Mutating a minibinder against glycine cleavage system H protein

The target is glycine cleavage system H protein from a Dehalococcoidia bacterium.

Target sequence: MGEGEPTQTPHDLAYSNDHLWVRRDGGEALLGVTAFACDQLGEIVYVELPEAGTVLHQDEPFGVIESVKSVSDLFAPVSGLVVERNDAAVGAPEVIGQSPYGEGWLLRVSVGDEGEMDSLMDATTYRETFLGD

Starting binder sequence: SNHMSEEERARERRKEILRMVDQLLREGEERGMTEEIYEEIERILYRYEEENPQLVKNLFKLLEKVREENQ

Computed backbone of the complex, before any changes:
Amino acid sequence: MGEGEPTQTPHDLAYSNDHLWVRRDGGEALLGVTAFACDQLGEIVYVELPEAGTVLHQDEPFGVIESVKSVSDLFAPVSGLVVERNDAAVGAPEVIGQSPYGEGWLLRVSVGDEGEMDSLMDATTYRETFLGD
Amino acid sequence: SNHMSEEERARERRKEILRMVDQLLREGEERGMTEEIYEEIERILYRYEEENPQLVKNLFKLLEKVREENQ
Repeated sequence: MGEGEPTQTPHDLAYSNDHLWVRRDGGEALLGVTAFACDQLGEIVYVELPEAGTVLHQDEPFGVIESVKSVSDLFAPVSGLVVERNDAAVGAPEVIGQSPYGEGWLLRVSVGDEGEMDSLMDATTYRETFLGD
Repeated sequence: SNHMSEEERARERRKEILRMVDQLLREGEERGMTEEIYEEIERILYRYEEENPQLVKNLFKLLEKVREENQ
């Protein structure tokens, strides 16, 4: 349910200062980029993502997202083991900007440190910090 | 010598390709998207197609979207 793109900020997600969202599902989580980040980047044409089996470390770069206008490193919002990469997004990166919270997800991870979730923002805090709400 | 990794060289080449396309798209935004501008972008894309087929495929998709939005 959009509240207006690119300002859409689903309330059921946690958010990092580097504009990744985290959706928890038990001991696993989906990771993606926020609609705000996609708006800042412009049309996404390339993404580099680690394969399943890679270990992520919170706040360290794990991939790259590129548009015609801009290139941005992707920083891990939580530590964990990559269990699935969204190969549809790798093959058709435009989906990331078109559906950042749905089909445009990037990685599914097995969360390695549950306490790291406490360092993330809720939707209200993210909006106040970056969107001026 | 392996001063830069293959990944670093590939990223730098992608940045170069993207910068050339960005420059032409900006020119079109300022002065109007002409067939000459589309053809220049397409020449860049064909030049790099064998080197980076995935990026080029994605840039052709972007170019199609730009054509549709300007028509």

All structures and outcomes here are computed rather than measured, with each effect inferred by comparing predicted complexes.

Round 1 is mutant Q54L; predicted binding to the target is enhanced. In the starting design, Gln54 on the binder's third helix makes a hydrogen bond to the backbone of target Val90. Leucine gives up that bond and settles against target Tyr46 and Gly91. An aromatic ring and a glycine offer a fairly flat surface, and covering it with a nonpolar side chain is probably worth more than a hydrogen bond that competes with water. Q54L is carried forward, and this variant becomes the current lead.

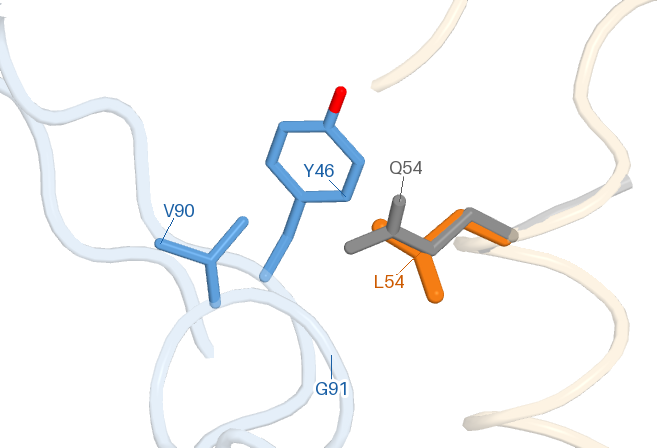
Q54L beside target Tyr46, Val90 and Gly91, with the old side chain in gray, the new one in orange and target residues in blue. Each close-up shows one of several predicted models, with close polar atoms joined by dashes; the text counts only contacts that most of the models share.

In round 2, L55A/K61R is examined. Modelled binding is greatly diminished by it. Both positions lie on the third helix. Binder Leu55 rests against target Val45 and Tyr46, whereas the much shorter alanine reaches only Tyr46. Arginine at binder position 61 keeps the salt bridge that lysine makes with target Glu94 and also lies against that residue. The lost hydrophobic coverage at 55 is the likelier cause, though the pair does not separate the two effects. Neither mutation is kept.

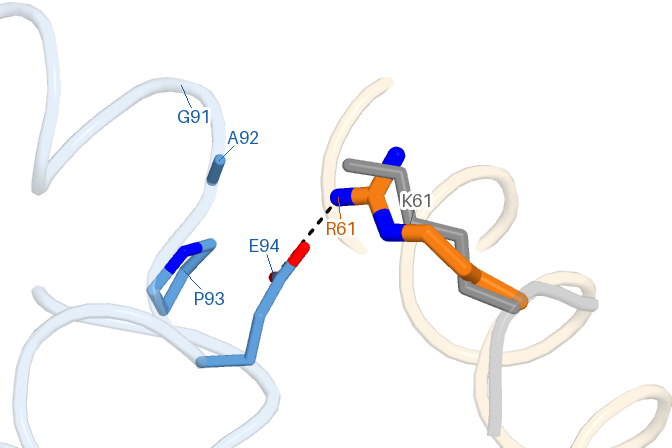
K61R with target Gly91, Ala92, Pro93 and Glu94.

The outcome of E7R/D22K, in round 3, is a predicted gain in binding. On the binder's first helix, Glu7 has no lasting contact with the target, but arginine there reaches target Glu48 and forms a salt bridge. Further along, binder Asp22 touches target Val68. Lysine retains that contact, extends to target Lys69 and hydrogen-bonds to its backbone. Both mutations swap an acid for a long basic side chain, which plausibly suits a target face rich in glutamate. Their separate shares are unknown, and both join the current lead.

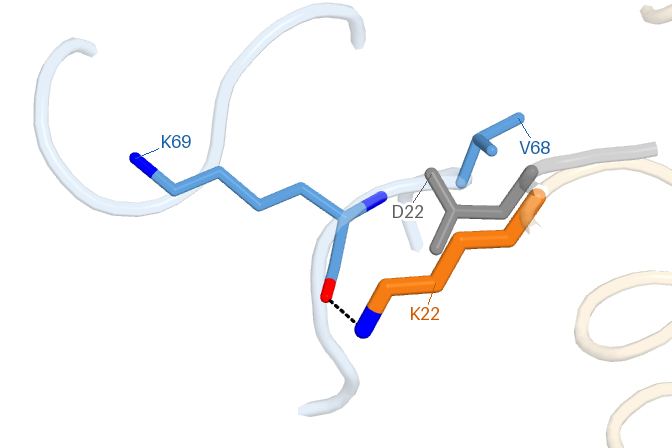
D22K with target Val68 and Lys69.

Round 4 is mutant N2H/N52E; computed binding is enhanced. Binder position 2 is in the loop at the N terminus, and position 52 is in the loop leading into the third helix. Neither engages the target consistently, before or after mutation, so the contacts do not explain the gain. Both mutations are carried forward, and the current lead now holds N2H/E7R/D22K/N52E/Q54L.

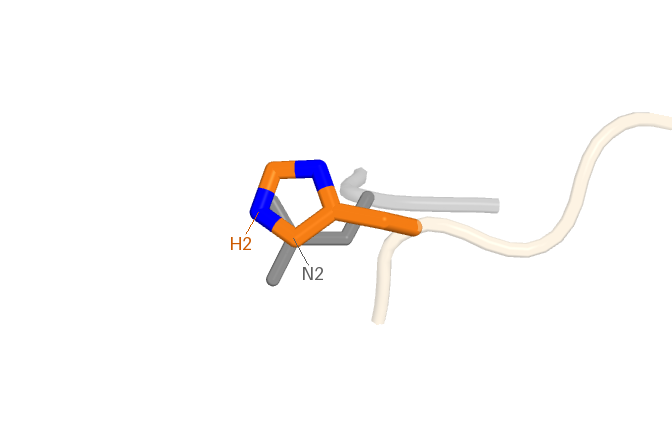
N2H, with no target residue near enough to be drawn.

Round 5 examines R31N/E51K. Predicted binding is essentially unaffected by it. Binder Arg31 on the first helix and Glu51 on the second make no regular contact with the target, and neither do their replacements. Removing a positive charge at one site and reversing a negative charge at the other seems to matter little away from the interface. The current lead stays as it is.

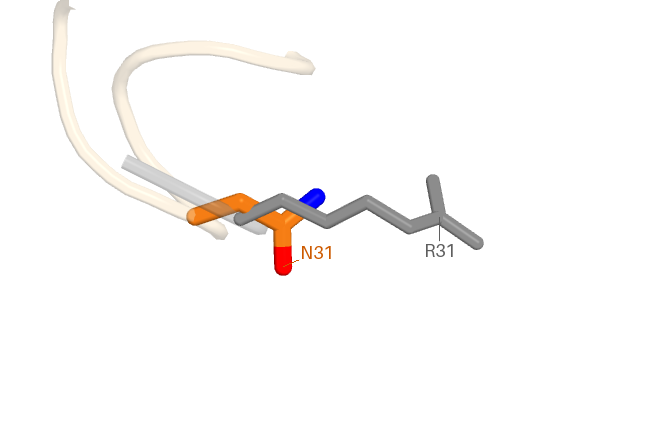
R31N, with no target residue within drawing range.

In round 6, the outcome of L18F/L25A is a large loss of predicted binding. In the current lead, Leu18 on the binder's first helix lies against target Glu66 and Val68, while Leu25 only grazes Val68. The mutant cannot be placed on the target with confidence, so its contacts cannot be read. A rigid phenyl ring may fit poorly in the space leucine occupies, and alanine at 25 could also remove some support from the helix bundle. The pair is discarded.

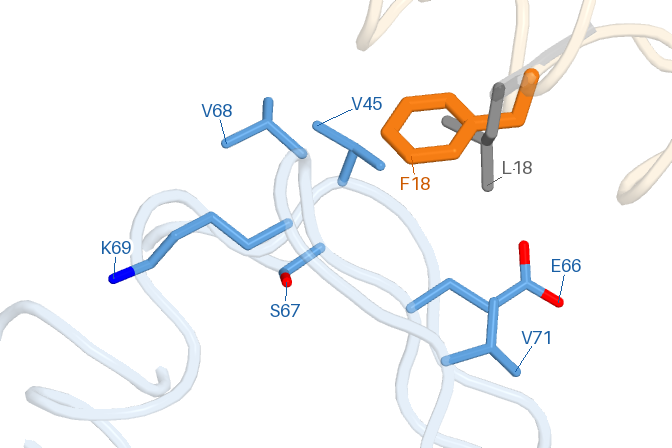
L18F with nearby target residues, including Val45, Glu66, Val68 and Val71.

Round 7 is mutant R14Y/L59V; modelled binding is sharply diminished. Binder Arg14, on the first helix, lies along target Tyr46 and Glu66 and forms salt bridges with target Glu48 and Glu66. Binder Leu59, on the third helix, covers target Val45. No reliable binding position emerges for the mutant. Tyrosine cannot supply the positive charge that pairs with the glutamates, and valine is both shorter than leucine and less comfortable in a helix. Either could contribute, and the current lead keeps Arg14 and Leu59.

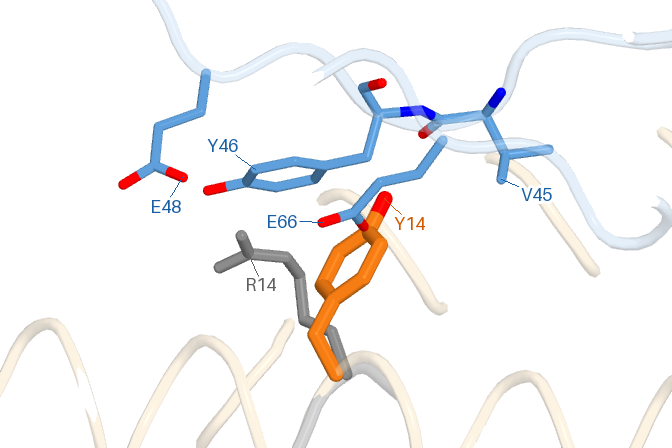
R14Y, with the variant laid onto the earlier design's pose, beside target Val45, Tyr46, Glu48 and Glu66.

In round 8, E16A/E51K is examined. Computed binding is much the same with it. Binder position 16 on the first helix and position 51 on the second stay out of regular contact with the target in both designs. The pair makes the binder more positive, yet brings no clear benefit, which suggests that simply adding positive charge is not enough against this acidic target. Neither mutation is adopted.

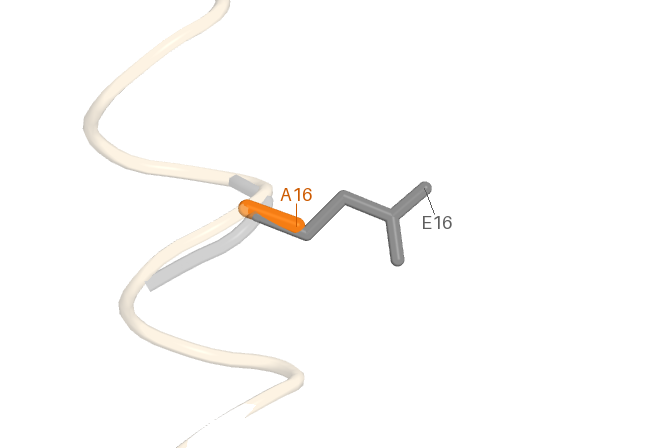
E16A, with no target residue close enough to show.

The outcome of L54Y/L55Y, in round 9, is a steep fall in predicted binding. These neighbouring leucines near the start of the binder's third helix share target Tyr46, with Leu54 also meeting target Gly91 and Leu55 meeting target Val45. With tyrosine at both positions, the modelled arrangement of the complex becomes uncertain. The larger rings and their polar hydroxyls may be too much for a patch that leucines already cover, although one tyrosine alone could be responsible. Both leucines remain in the current lead.

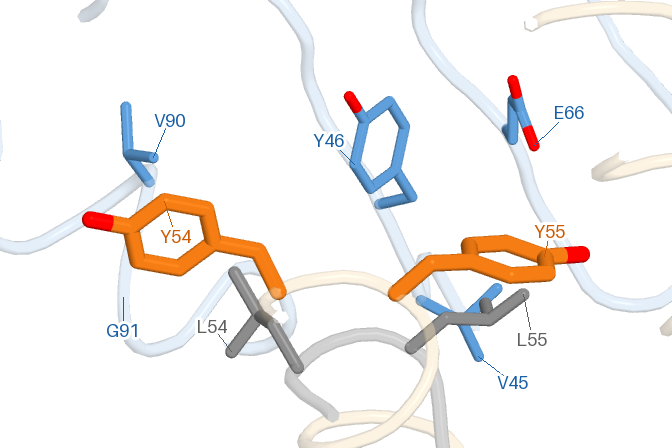
L54Y/L55Y with target Val45, Tyr46, Glu66, Val90 and Gly91.

Round 10 is mutant L59W/K65Y; predicted binding is strongly diminished. On the third helix, tryptophan at 59 keeps the contact that leucine has with target Val45 and adds target Val68. Tyrosine at 65 loses the salt bridge between lysine and target Glu43 and finds no stable partner instead. Other contacts shift as well: binder Leu18 picks up target Ser70, but binder Val21 and Lys22 no longer rest on Val68, and binder Leu54 leaves target Tyr46. The bulky indole may be pushing the surrounding surfaces apart, with the missing salt bridge a possible further cost. The pair is dropped.

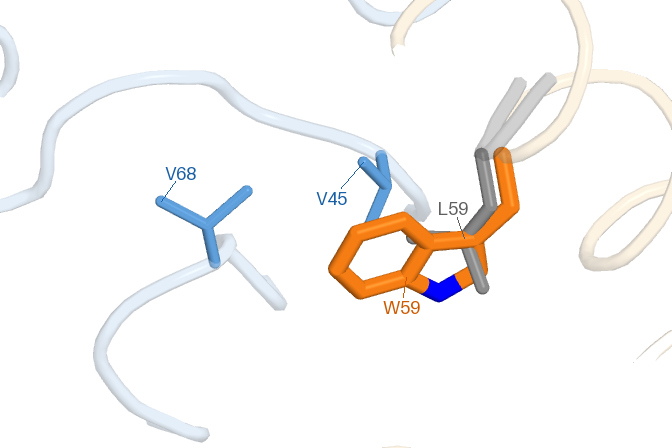
L59W with target Val45 and Val68.

Round 11 examines R31N alone. Modelled binding is practically unaffected by it. As in round 5, neither arginine nor asparagine at this position on the binder's first helix holds on to the target. The single mutation shows that the site tolerates losing its charge, and makes it unlikely that the earlier pair hid two large opposing effects. The current lead retains Arg31.

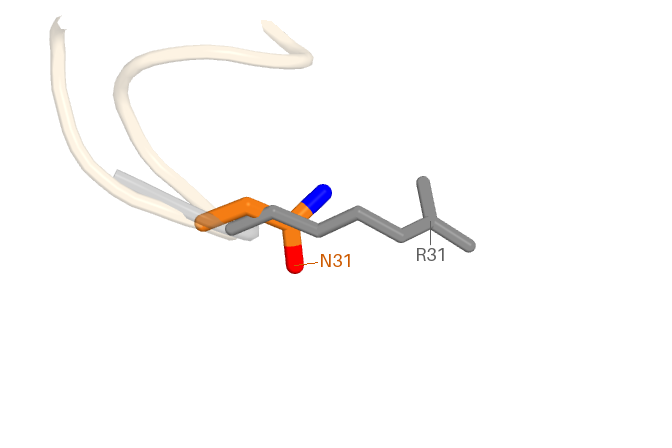
R31N, shown without target residues because none is nearby.

In round 12, the outcome of L18W is a large loss of computed binding. Binder Leu18 fits against target Glu66 and Val68, and with tryptophan in its place there is no dependable model of the bound state. This time the effect belongs to position 18 alone. The site probably lacks room for a large aromatic side chain, a reading that also fits the phenylalanine of round 6. Leucine stays.

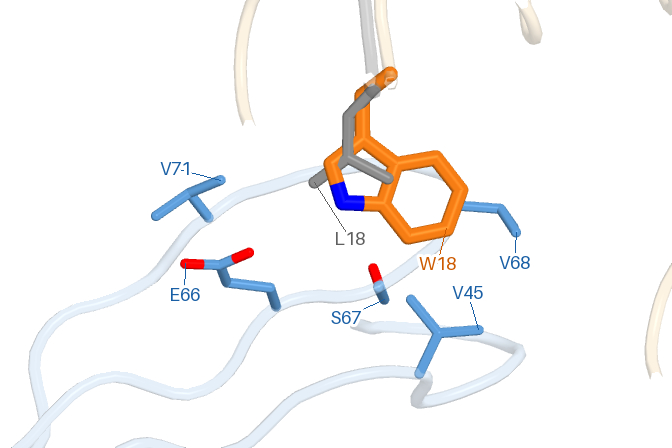
L18W with target Val45, Glu66, Ser67, Val68 and Val71.

Round 13 is mutant L54I/L62E; predicted binding is much diminished. Isoleucine at binder position 54 still meets target Tyr46 but, branching closer to the backbone than leucine, misses target Gly91. Further down the third helix, binder Leu62 lies against target Glu43 and Val68. Glutamate there loses Val68 and puts a negative charge next to Glu43, and binder Val21 also slips off Val68. Charge repulsion and poorer nonpolar coverage are both plausible causes, and the loss cannot be assigned to one mutation. Neither is kept.

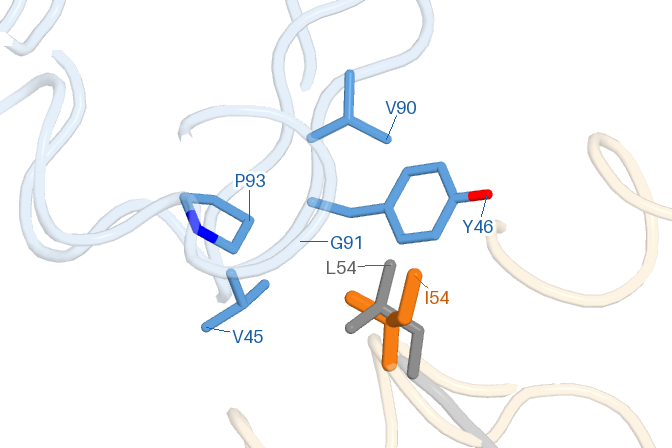
L54I with target Val45, Tyr46, Val90, Gly91 and Pro93.

In round 14, R14Y/K61R is examined. Predicted binding is severely diminished by it. In the current lead, binder Arg14 pairs with target Glu48 and Glu66, and binder Lys61 pairs with target Glu94. The mutant has no well-defined position on the target. Arginine at 61 preserves the charge and still reaches Glu94 in round 2, whereas tyrosine at 14 removes a charge and accompanies a similarly uncertain complex in round 7. That points toward R14Y, although neither mutation is tested alone. The current lead is unchanged.

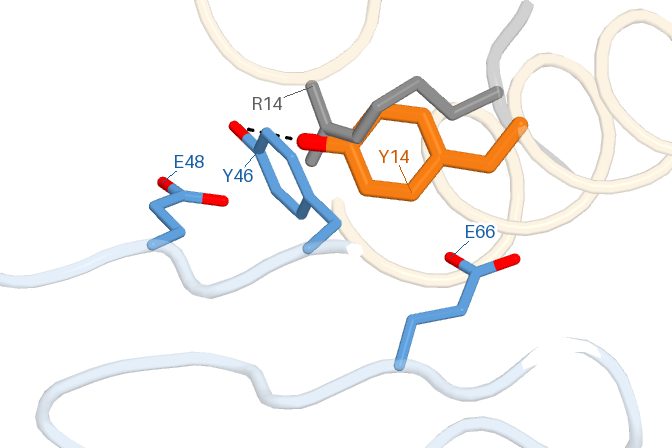
R14Y with target Tyr46, Glu48 and Glu66.

The outcome of Y38F, in round 15, is no real change in modelled binding. The mutation removes only the hydroxyl from an aromatic side chain on the binder's second helix. Neither residue makes a persistent contact with the target, so there is apparently little for the interface to gain or lose. Tyr38 is retained.

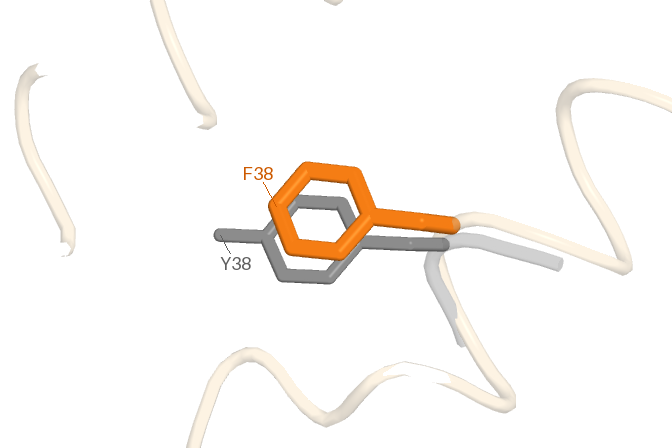
Y38F, with no target residue close enough to appear.

Round 16 is mutant R11V/N58K; computed binding is greatly diminished. In the current lead, Arg11 on the binder's first helix only brushes target Glu48, Val64 and Glu66. Asn58 on the third helix is more closely engaged, hydrogen-bonding to the backbone of target Val45 and nestling against Val45 and target Pro93. The mutant's placement is too uncertain to describe. A long, charged lysine is unlikely to reproduce the fit of the short amide, making N58K a reasonable suspect. Valine at 11 also removes a positive charge near the glutamates and may weaken the helix. Both mutations are set aside.

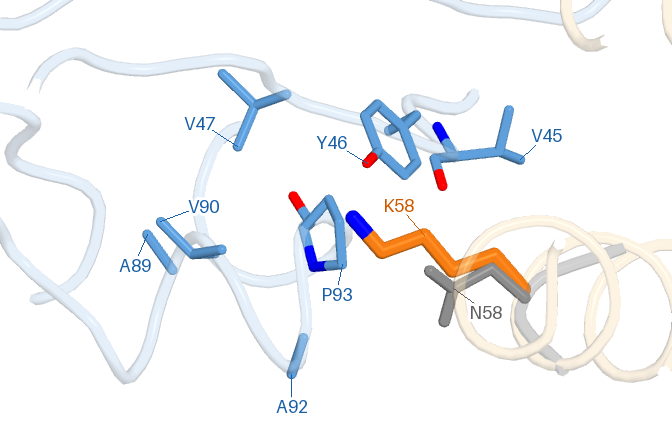
N58K, with the variant laid onto the earlier design's pose, among target residues including Val45, Tyr46, Val90 and Pro93.

Round 17 examines E16L/R47E. Predicted binding is largely unaffected by it. Binder position 16 on the first helix goes from acidic to hydrophobic, and position 47 on the second goes from basic to acidic, with no sustained target contact at either. Leucine at 16, like alanine before it, seems to have no target surface to cover. The pair is not carried forward.

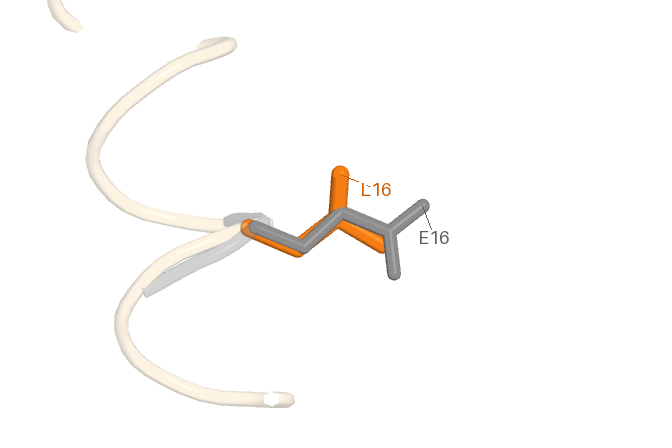
E16L, with no target residue near enough to include.

In round 18, the outcome of L18K/L59V is a large loss of predicted binding. Lysine at binder position 18 stays against target Val68, forms a salt bridge with target Glu66 and hydrogen-bonds to the backbone of target Ser67. Valine at binder position 59 still touches target Val45, and binder Arg14 gains a hydrogen bond to target Tyr46. However, binder Lys22 loses both Val68 and its hydrogen bond to the backbone of target Lys69, though it now leans on that residue, and binder Leu54 loses target Gly91. The new polar contacts apparently do not make up for the altered fit. Partly burying a charge at 18 and shortening the side chain at 59 could each be costly. Both leucines are kept.

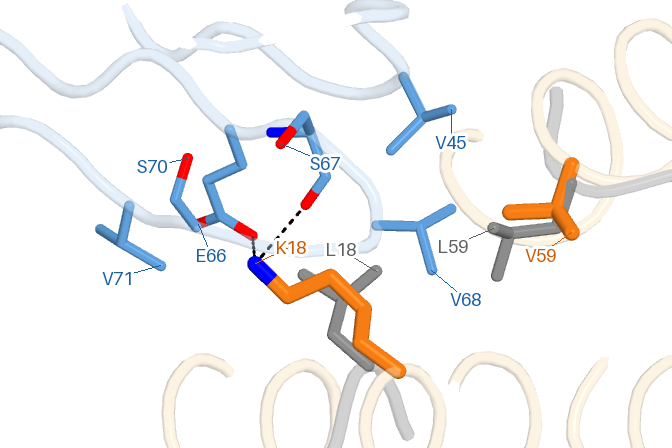
L18K/L59V with target Val45, Glu66, Ser67, Val68, Ser70 and Val71.

Round 19 is mutant E50D; modelled binding is preserved. The mutation shortens an acidic side chain on the binder's second helix while keeping its charge. Neither form has a regular partner on the target, consistent with the lack of effect, and the current lead keeps Glu50.

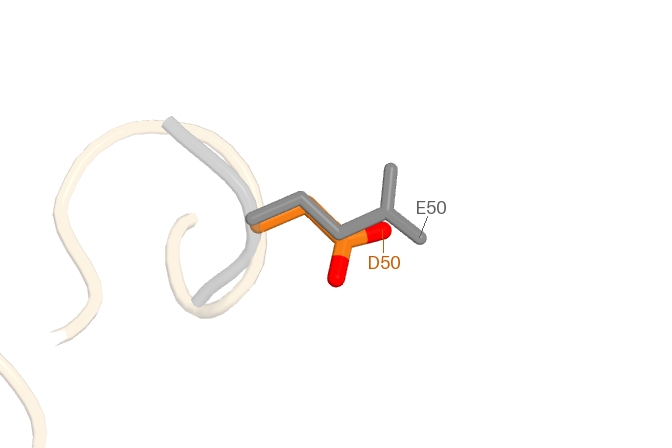
E50D, with no target residue in range to draw.

The best design overall is the lead from round 4, carrying N2H/E7R/D22K/N52E/Q54L. It is predicted to bind far better than the starting design, and its interface is modelled with confidence. In this model, binder Arg7 lies against target Glu48, although the salt bridge seen in round 3 is no longer evident.

Final binder sequence: SHHMSERERARERRKEILRMVKQLLREGEERGMTEEIYEEIERILYRYEEEEPLLVKNLFKLLEKVREENQ

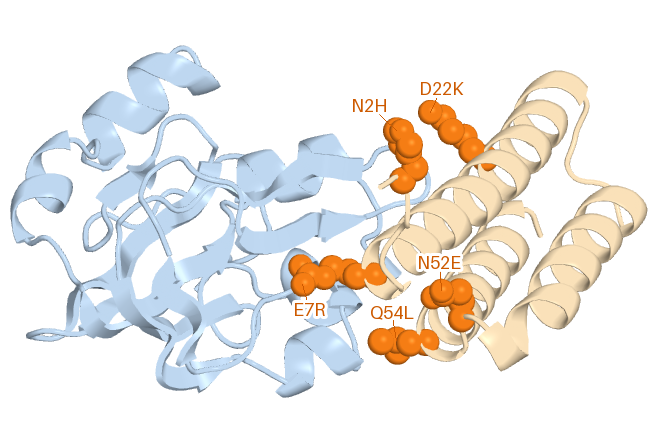
The whole final complex, with the target in pale blue, the binder in pale orange and the side chains that differ from the start as orange spheres.

The predictions favor a binder whose first and third helices cover the target's Val45, Tyr46 and Val68 with medium-sized aliphatic side chains. Binder Leu54 meets target Tyr46 and Gly91, Leu55 and Leu59 cover Val45, and Leu18, Val21 and Leu62 gather around Val68. The clearest evidence is for leucine over glutamine at 54 and leucine over tryptophan at 18, since those mutations stand alone. The other preferences are inferred from paired mutations and from contacts.

Around this nonpolar centre, the predictions favor basic side chains that reach particular target glutamates: binder Arg14 at Glu48 and Glu66, Arg7 beside Glu48, Lys61 at Glu94 and Lys65 at Glu43. They also favor keeping the hydrogen bonds from binder Asn58 to the backbone of target Val45 and from binder Lys22 to the backbone of target Lys69. His2 and Glu52 accompany a predicted gain without a structural explanation, while the mutations tried at binder positions 16, 31, 38, 47, 50 and 51 make little difference. The changes the predictions argue against are bulky aromatics or shorter side chains in place of the central leucines, charges at 18, 58 or 62, especially an acid beside target Glu43, and loss of the positive charge at 14 or 65.